# Shaping a minibinder for a DUF427 domain

The target was a DUF427 domain-containing protein from Paracoccaceae.

Target sequence: MTTITIRPAAGSYTIRAKGAILGETSRAVELLEGGRAPVIYVPREDMAMAFLDPSDRQTTCPHKGVASYYSVATPEGRLQDVVWSYENPKPGAEGIKGYLAFYPDVMVQRV

Starting minibinder: DLEAIIDFLREKLKEAKTEEDYRDIAAYYFSYSREVFEKFGPNSPEQKQLFAIAKEIARKYKEVKAKSQ

Co-folded model of the target and the binder:
Amino acid sequence: MTTITIRPAAGSYTIRAKGAILGETSRAVELLEGGRAPVIYVPREDMAMAFLDPSDRQTTCPHKGVASYYSVATPEGRLQDVVWSYENPKPGAEGIKGYLAFYPDVMVQRV
Amino acid sequence: DLEAIIDFLREKLKEAKTEEDYRDIAAYYFSYSREVFEKFGPNSPEQKQLFAIAKEIARKYKEVKAKSQ
């Protein structure tokens, strides 16, 4: 059985796309799942959400539920489906409800 | 000069009416955010001041987008 742990991520984080800061938070959480590397999730209140466009893409995780995706609009073009969120997570993943996580195209850096 | 950059973005935001206006402001923000990051690094007071404007842009853009639907 896969165990999910969600806990506060220590320190502050910047979220950058194409060199520009799109997020800044001291309230990030990290999700740990089955010995995998922690994934940093950022509250959407600390993101400049206007730069994120909702996508039609969805995926399903058996343990977390349905992930919705966002793309990042930049002056050089669109970073397609590089942000995901669990808007209605399964039990055990409630701690990341509505939080955002990122593919490497978006740099999440502890400061 | 950071204060001049912020004043410029706020003036543009006052004038903005269309989604295209907000996209133009967002492009200015991207350019300035890169510059401030290069000069002052992450977690500087300068970076925090500039990012507050990005959140203002986001709030107003949501209002315009909601009305256009």

All structures and changes in binding described here were computer predictions, not measurements.

## Around the target's Ala48 and Phe51

The first variant, A58V, enlarged an alanine in the binder's helix 3 that rested against the target's Ala48 and Ala50. The swap was predicted to be damaging. No reliable bound arrangement emerged, perhaps because a branched side chain crowded this close approach.

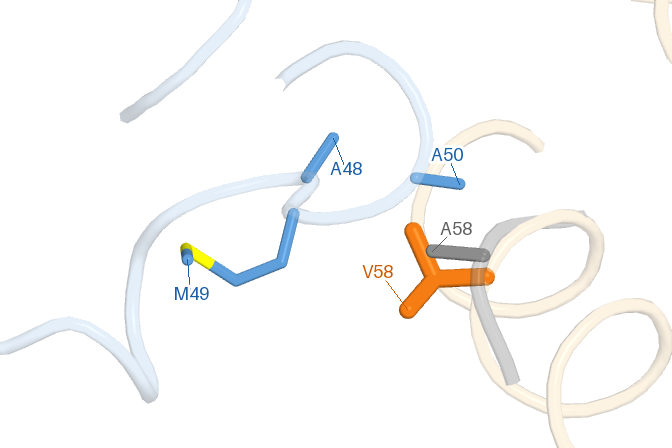
A58V beside target Ala48, Met49 and Ala50, with the old side chain gray, the new one orange and the target blue. Each close-up shows one of several predicted models, with close polar atoms joined by dashes; the text counts only contacts that most of the models share.

Y29R replaced a helix 2 tyrosine that hydrogen-bonded to the backbone of target Ile21 and lay against target Phe51. The prediction was severely damaging, and the model could not place the binder with confidence. Arginine can donate hydrogen bonds, but probably could not reproduce the ring's fit.

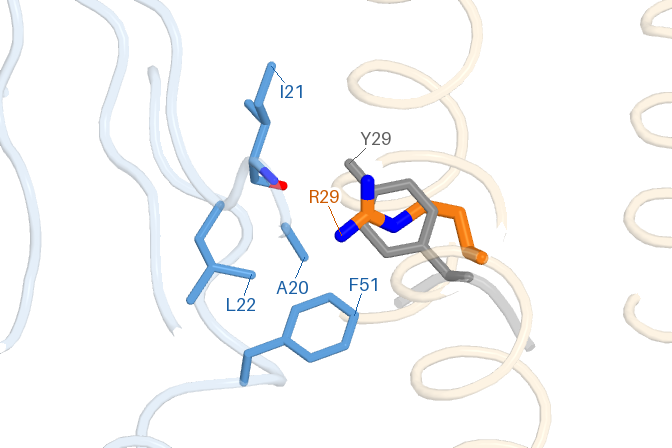
Y29R, overlaid on the earlier design's pose, near target Ala20, Ile21, Leu22 and Phe51.

Lys55, in helix 3, hydrogen-bonded to the backbone of target Glu45. Its swap, K55M, was predicted to be advantageous and gave the best design so far. Methionine traded that bond for contact with target Asp46, Met47 and Ala48, suggesting that this loop favored a flexible, nonpolar partner.

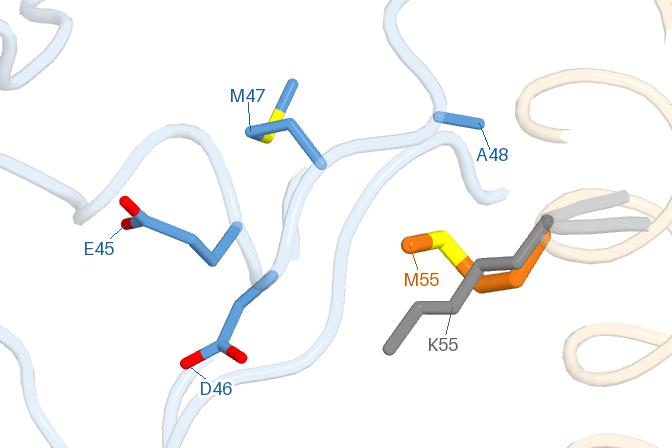
K55M beside target Glu45, Asp46, Met47 and Ala48.

F51N removed the binder's own Phe51, a helix 3 ring covering target Ile21, Leu22, Gly23 and Glu24. This was predicted to be severely damaging, and the binder's placement became uncertain. Small, polar asparagine presumably could not cover the strand, where glycine's lack of a side chain leaves room for a flat ring.

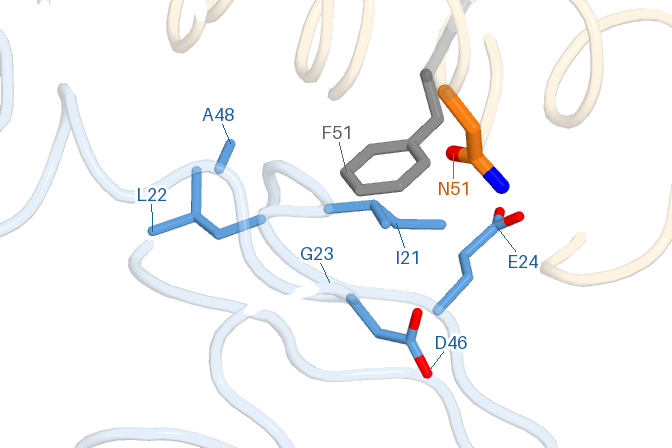
F51N, overlaid on the earlier design's pose, near target Ile21 through Glu24.

A58S added a hydroxyl to the binder alanine touching target Ala48 and Ala50. Predicted to be advantageous, it joined Met55 in the best design so far. Serine kept those contacts and hydrogen-bonded to the backbone of target Met49 and Ala50. Unlike valine, it apparently fitted the space while satisfying nearby polar groups.

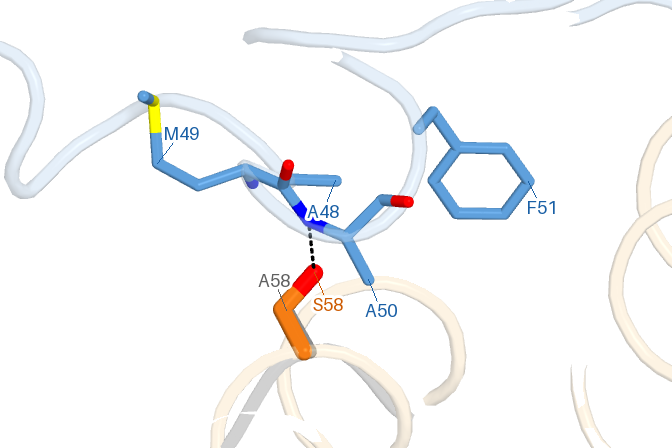
A58S beside target Ala48, Met49, Ala50 and Phe51.

One helical turn away, A54S made the same swap at an alanine that only grazed target Ala48 and Phe51. Here the predicted effect was damaging. Serine remained just as marginal, while binder Phe30 and Arg34 gained contact with target Lys18. The contacts did not explain the setback, though a hydroxyl without a partner may have been costly.

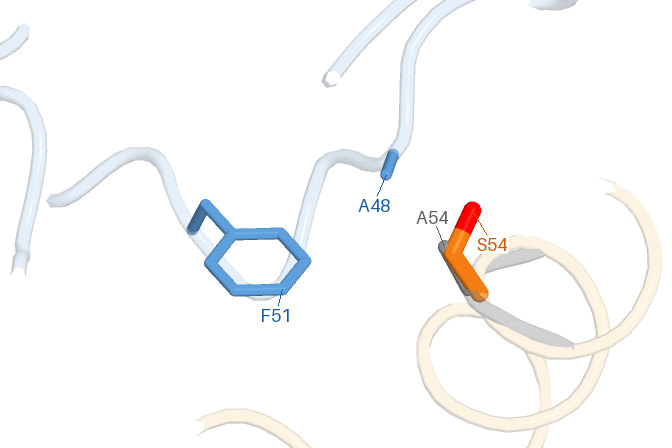
A54S near target Ala48 and Phe51.

## The target's Lys18 to Glu24 stretch and its neighbors

F30P changed a helix 2 ring nestled among target Ala20, Leu22, Phe51, Thr74 and Pro75. The model predicted a severely damaging effect. Proline no longer reached Ala20 or Leu22, and binder Arg34 lost its hydrogen bond to target Lys18. Proline also disrupts helices, so both lost packing and distortion may have contributed.

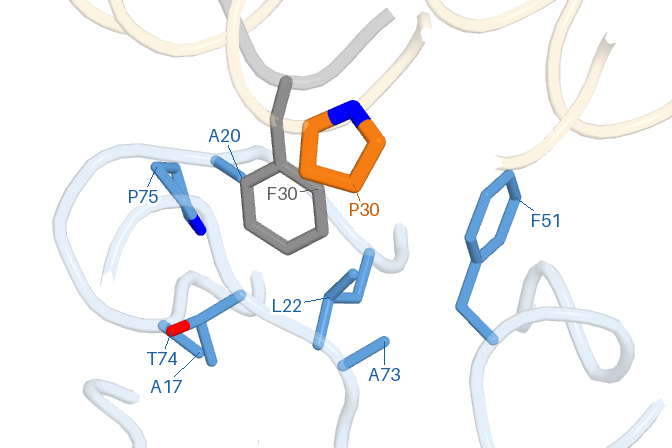
F30P among target Ala20, Leu22, Phe51, Thr74 and Pro75.

F51R put a long, charged side chain in place of the binder ring covering target Ile21 through Glu24. It was predicted to be severely damaging, with no dependable bound structure. Although acidic Glu24 lay nearby, charge seemed a poor substitute for a broad nonpolar face.

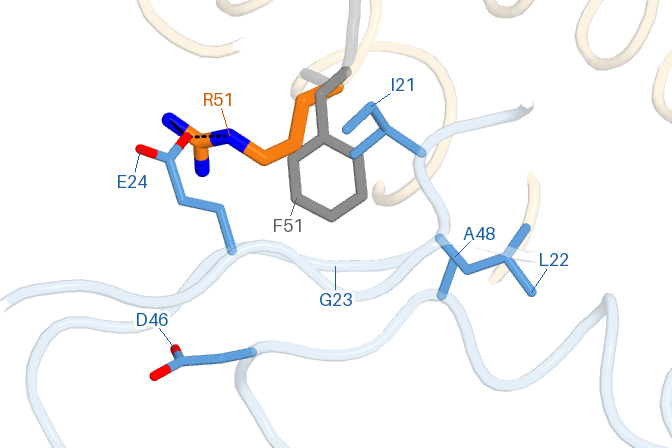
F51R near target Ile21, Leu22, Gly23 and Glu24.

Arg34, in helix 2, hydrogen-bonded to the backbone of target Lys18, touched Gly19 and formed a salt bridge with Glu76. R34Q was predicted to be tolerated, with little change, and was not carried forward. Glutamine kept only the backbone bond, suggesting that the salt bridge was dispensable. Binder Phe37 and Pro42 also lost contact with target Ile21 and Val111, respectively.

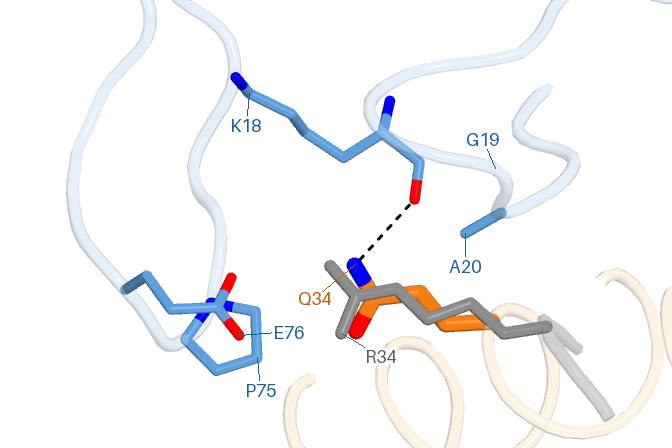
R34Q near target Lys18, Gly19 and Glu76.

S33T added a methyl group to a helix 2 serine that touched target Ala20 and hydrogen-bonded to the Ile21 backbone. Small as it was, the swap was predicted to be severely damaging. Threonine still touched Ala20 but lost the bond, possibly because its branch displaced the hydroxyl.

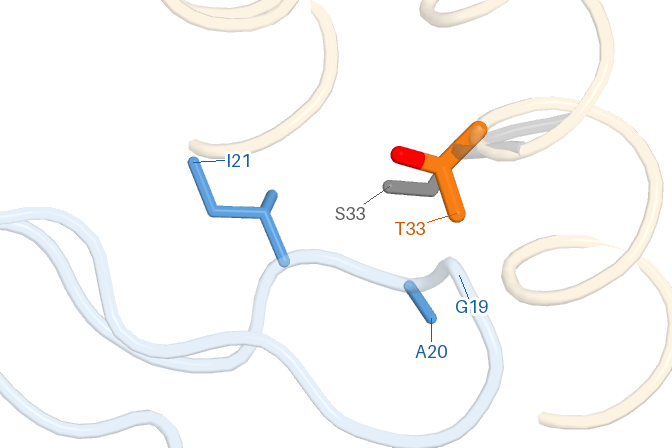
S33T beside target Gly19, Ala20 and Ile21.

R34F substituted a ring for the binder arginine linked to target Lys18, Gly19 and Glu76. The predicted outcome was severely damaging. Phenylalanine merely brushed Lys18 and could not supply the backbone hydrogen bond that glutamine had preserved, a likely reason for the difference.

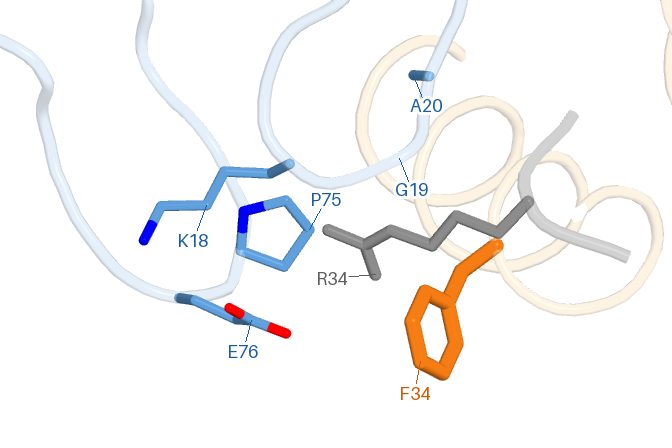
R34F near target Lys18, Gly19 and Glu76.

## The target's Val111 and the adjoining surface

N43H altered a binder loop residue that scarcely reached target Val111. It was predicted to be tolerated, making no clear difference, and Asn43 stayed. Histidine sat more fully against Val111, but this extra contact apparently added little.

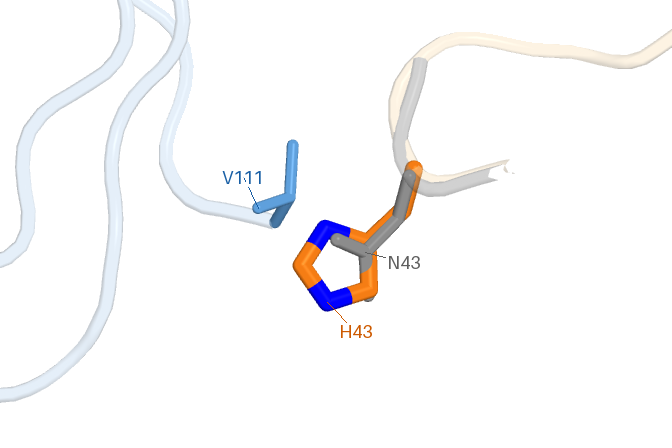
N43H beside target Val111.

F51H offered a smaller, more polar ring where the binder's phenylalanine covered target Ile21 through Glu24. This too was predicted to be severely damaging. Histidine reached Gly23 and Glu24 but not Ile21 or Leu22. Together with asparagine and arginine, it pointed to a need for a large hydrophobic ring.

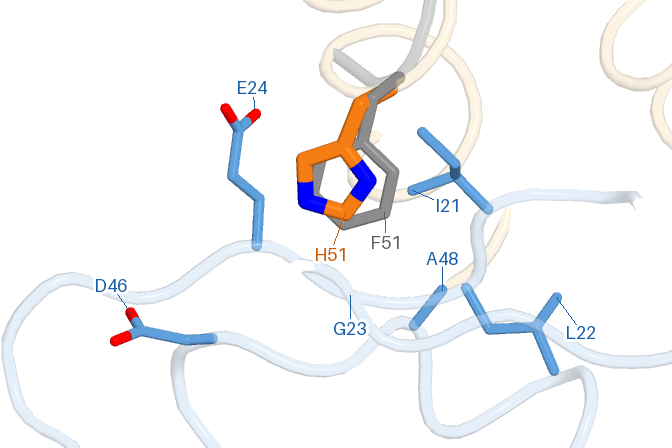
F51H near target Ile21, Leu22, Gly23 and Glu24.

With R34L, leucine replaced the binder arginine that engaged target Lys18, Gly19 and Glu76. A severely damaging effect was predicted. Leucine only skimmed those residues, and binder Ser33 lost its bond to target Ile21. Like phenylalanine, leucine lacked a hydrogen-bond donor in its side chain, which this position seemed to need.

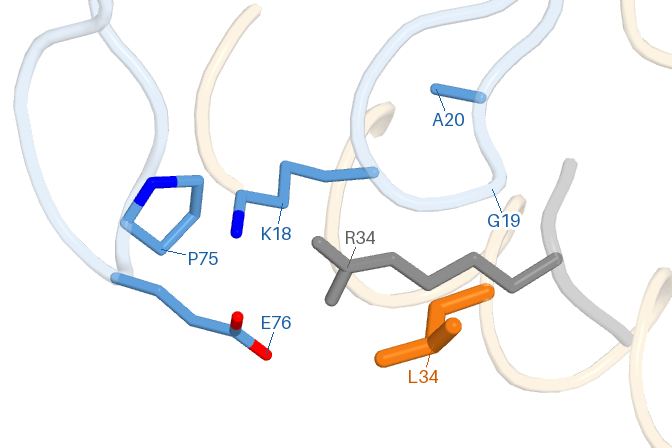
R34L near target Lys18, Gly19 and Glu76.

## The target's Ala50 and Glu24

A26Y enlarged a helix 2 alanine that touched target Phe51. The swap was predicted to be tolerated, with no real gain, and was left behind. Tyrosine kept that contact, leaned on target Ala50 and hydrogen-bonded to its backbone. There seemed to be room here, but the contacts did not explain the lack of benefit.

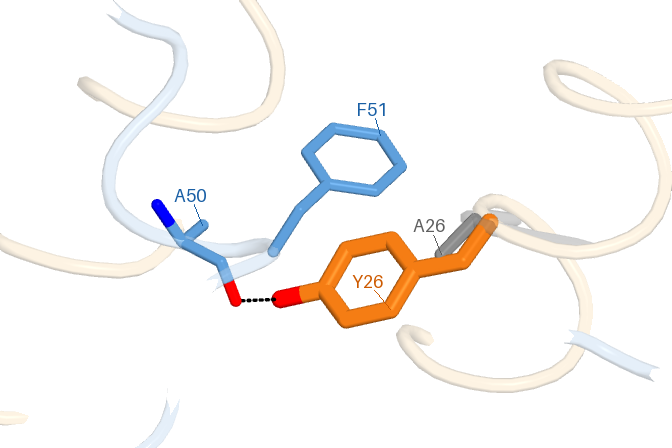
A26Y beside target Ala50 and Phe51.

S58F replaced the binder serine that touched target Ala48 and Ala50 and bonded to the Met49 and Ala50 backbone. It was predicted to be severely damaging. The ring lay against Met49 and Ala50 but lost the hydrogen bonds and the Ala48 contact. As with valine, the site appeared too tight for added bulk.

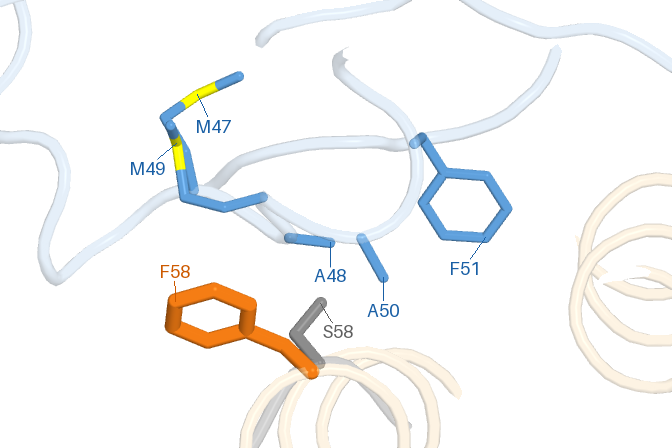
S58F near target Ala48, Met49 and Ala50.

K48H changed a helix 3 lysine that made only glancing contact with target Glu24. The model predicted it to be advantageous, and it became part of the best design so far. Histidine hydrogen-bonded to Glu24, perhaps because its shorter, stiffer side chain held a donor in place better than lysine did.

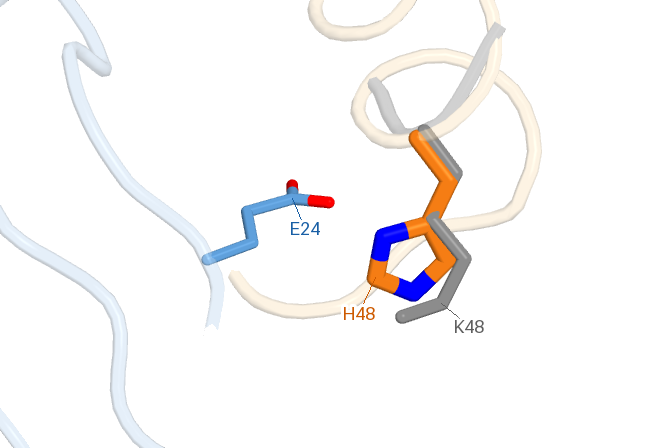
K48H beside target Glu24.

## The whole interface

The best design overall carried K55M+A58S+K48H. It was predicted to be strongly advantageous relative to the start, with a confidently modelled interface.

Final sequence: DLEAIIDFLREKLKEAKTEEDYRDIAAYYFSYSREVFEKFGPNSPEQHQLFAIAMEISRKYKEVKAKSQ

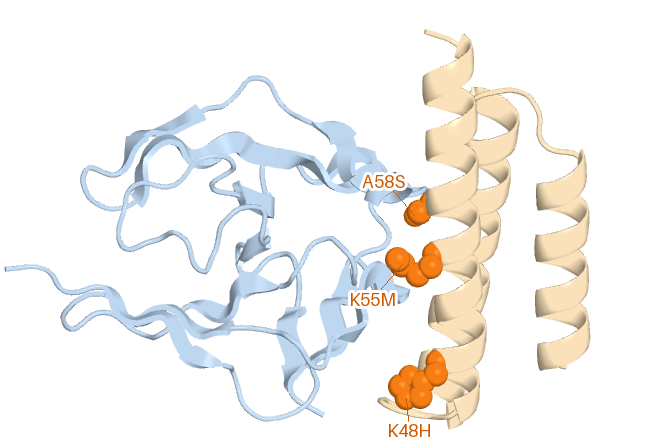
The final complex, with the target pale blue, the binder pale orange and side chains differing from the start as orange spheres.

The predictions favored a binder that covered the target's Ala20 to Glu24 strand and nearby Phe51 with aromatic rings, at binder Tyr29, Phe30 and Phe51. They also favored well-fitted hydrogen bonds to the target's backbone, from binder Tyr29 and Ser33 to Ile21, from arginine or glutamine at position 34 to Lys18, and from Ser58 to Met49 and Ala50. Nonpolar Met55 suited the target's Asp46 to Ala48 loop, and His48 suited target Glu24. Larger side chains at binder positions 26 and 43 brought no predicted benefit.

The swaps to avoid, by these predictions, were polar or charged replacements for the binder's Phe51, arginine at 29, proline at 30, hydrophobic side chains at 34, serine at 54, and branching or bulk at 33 and 58.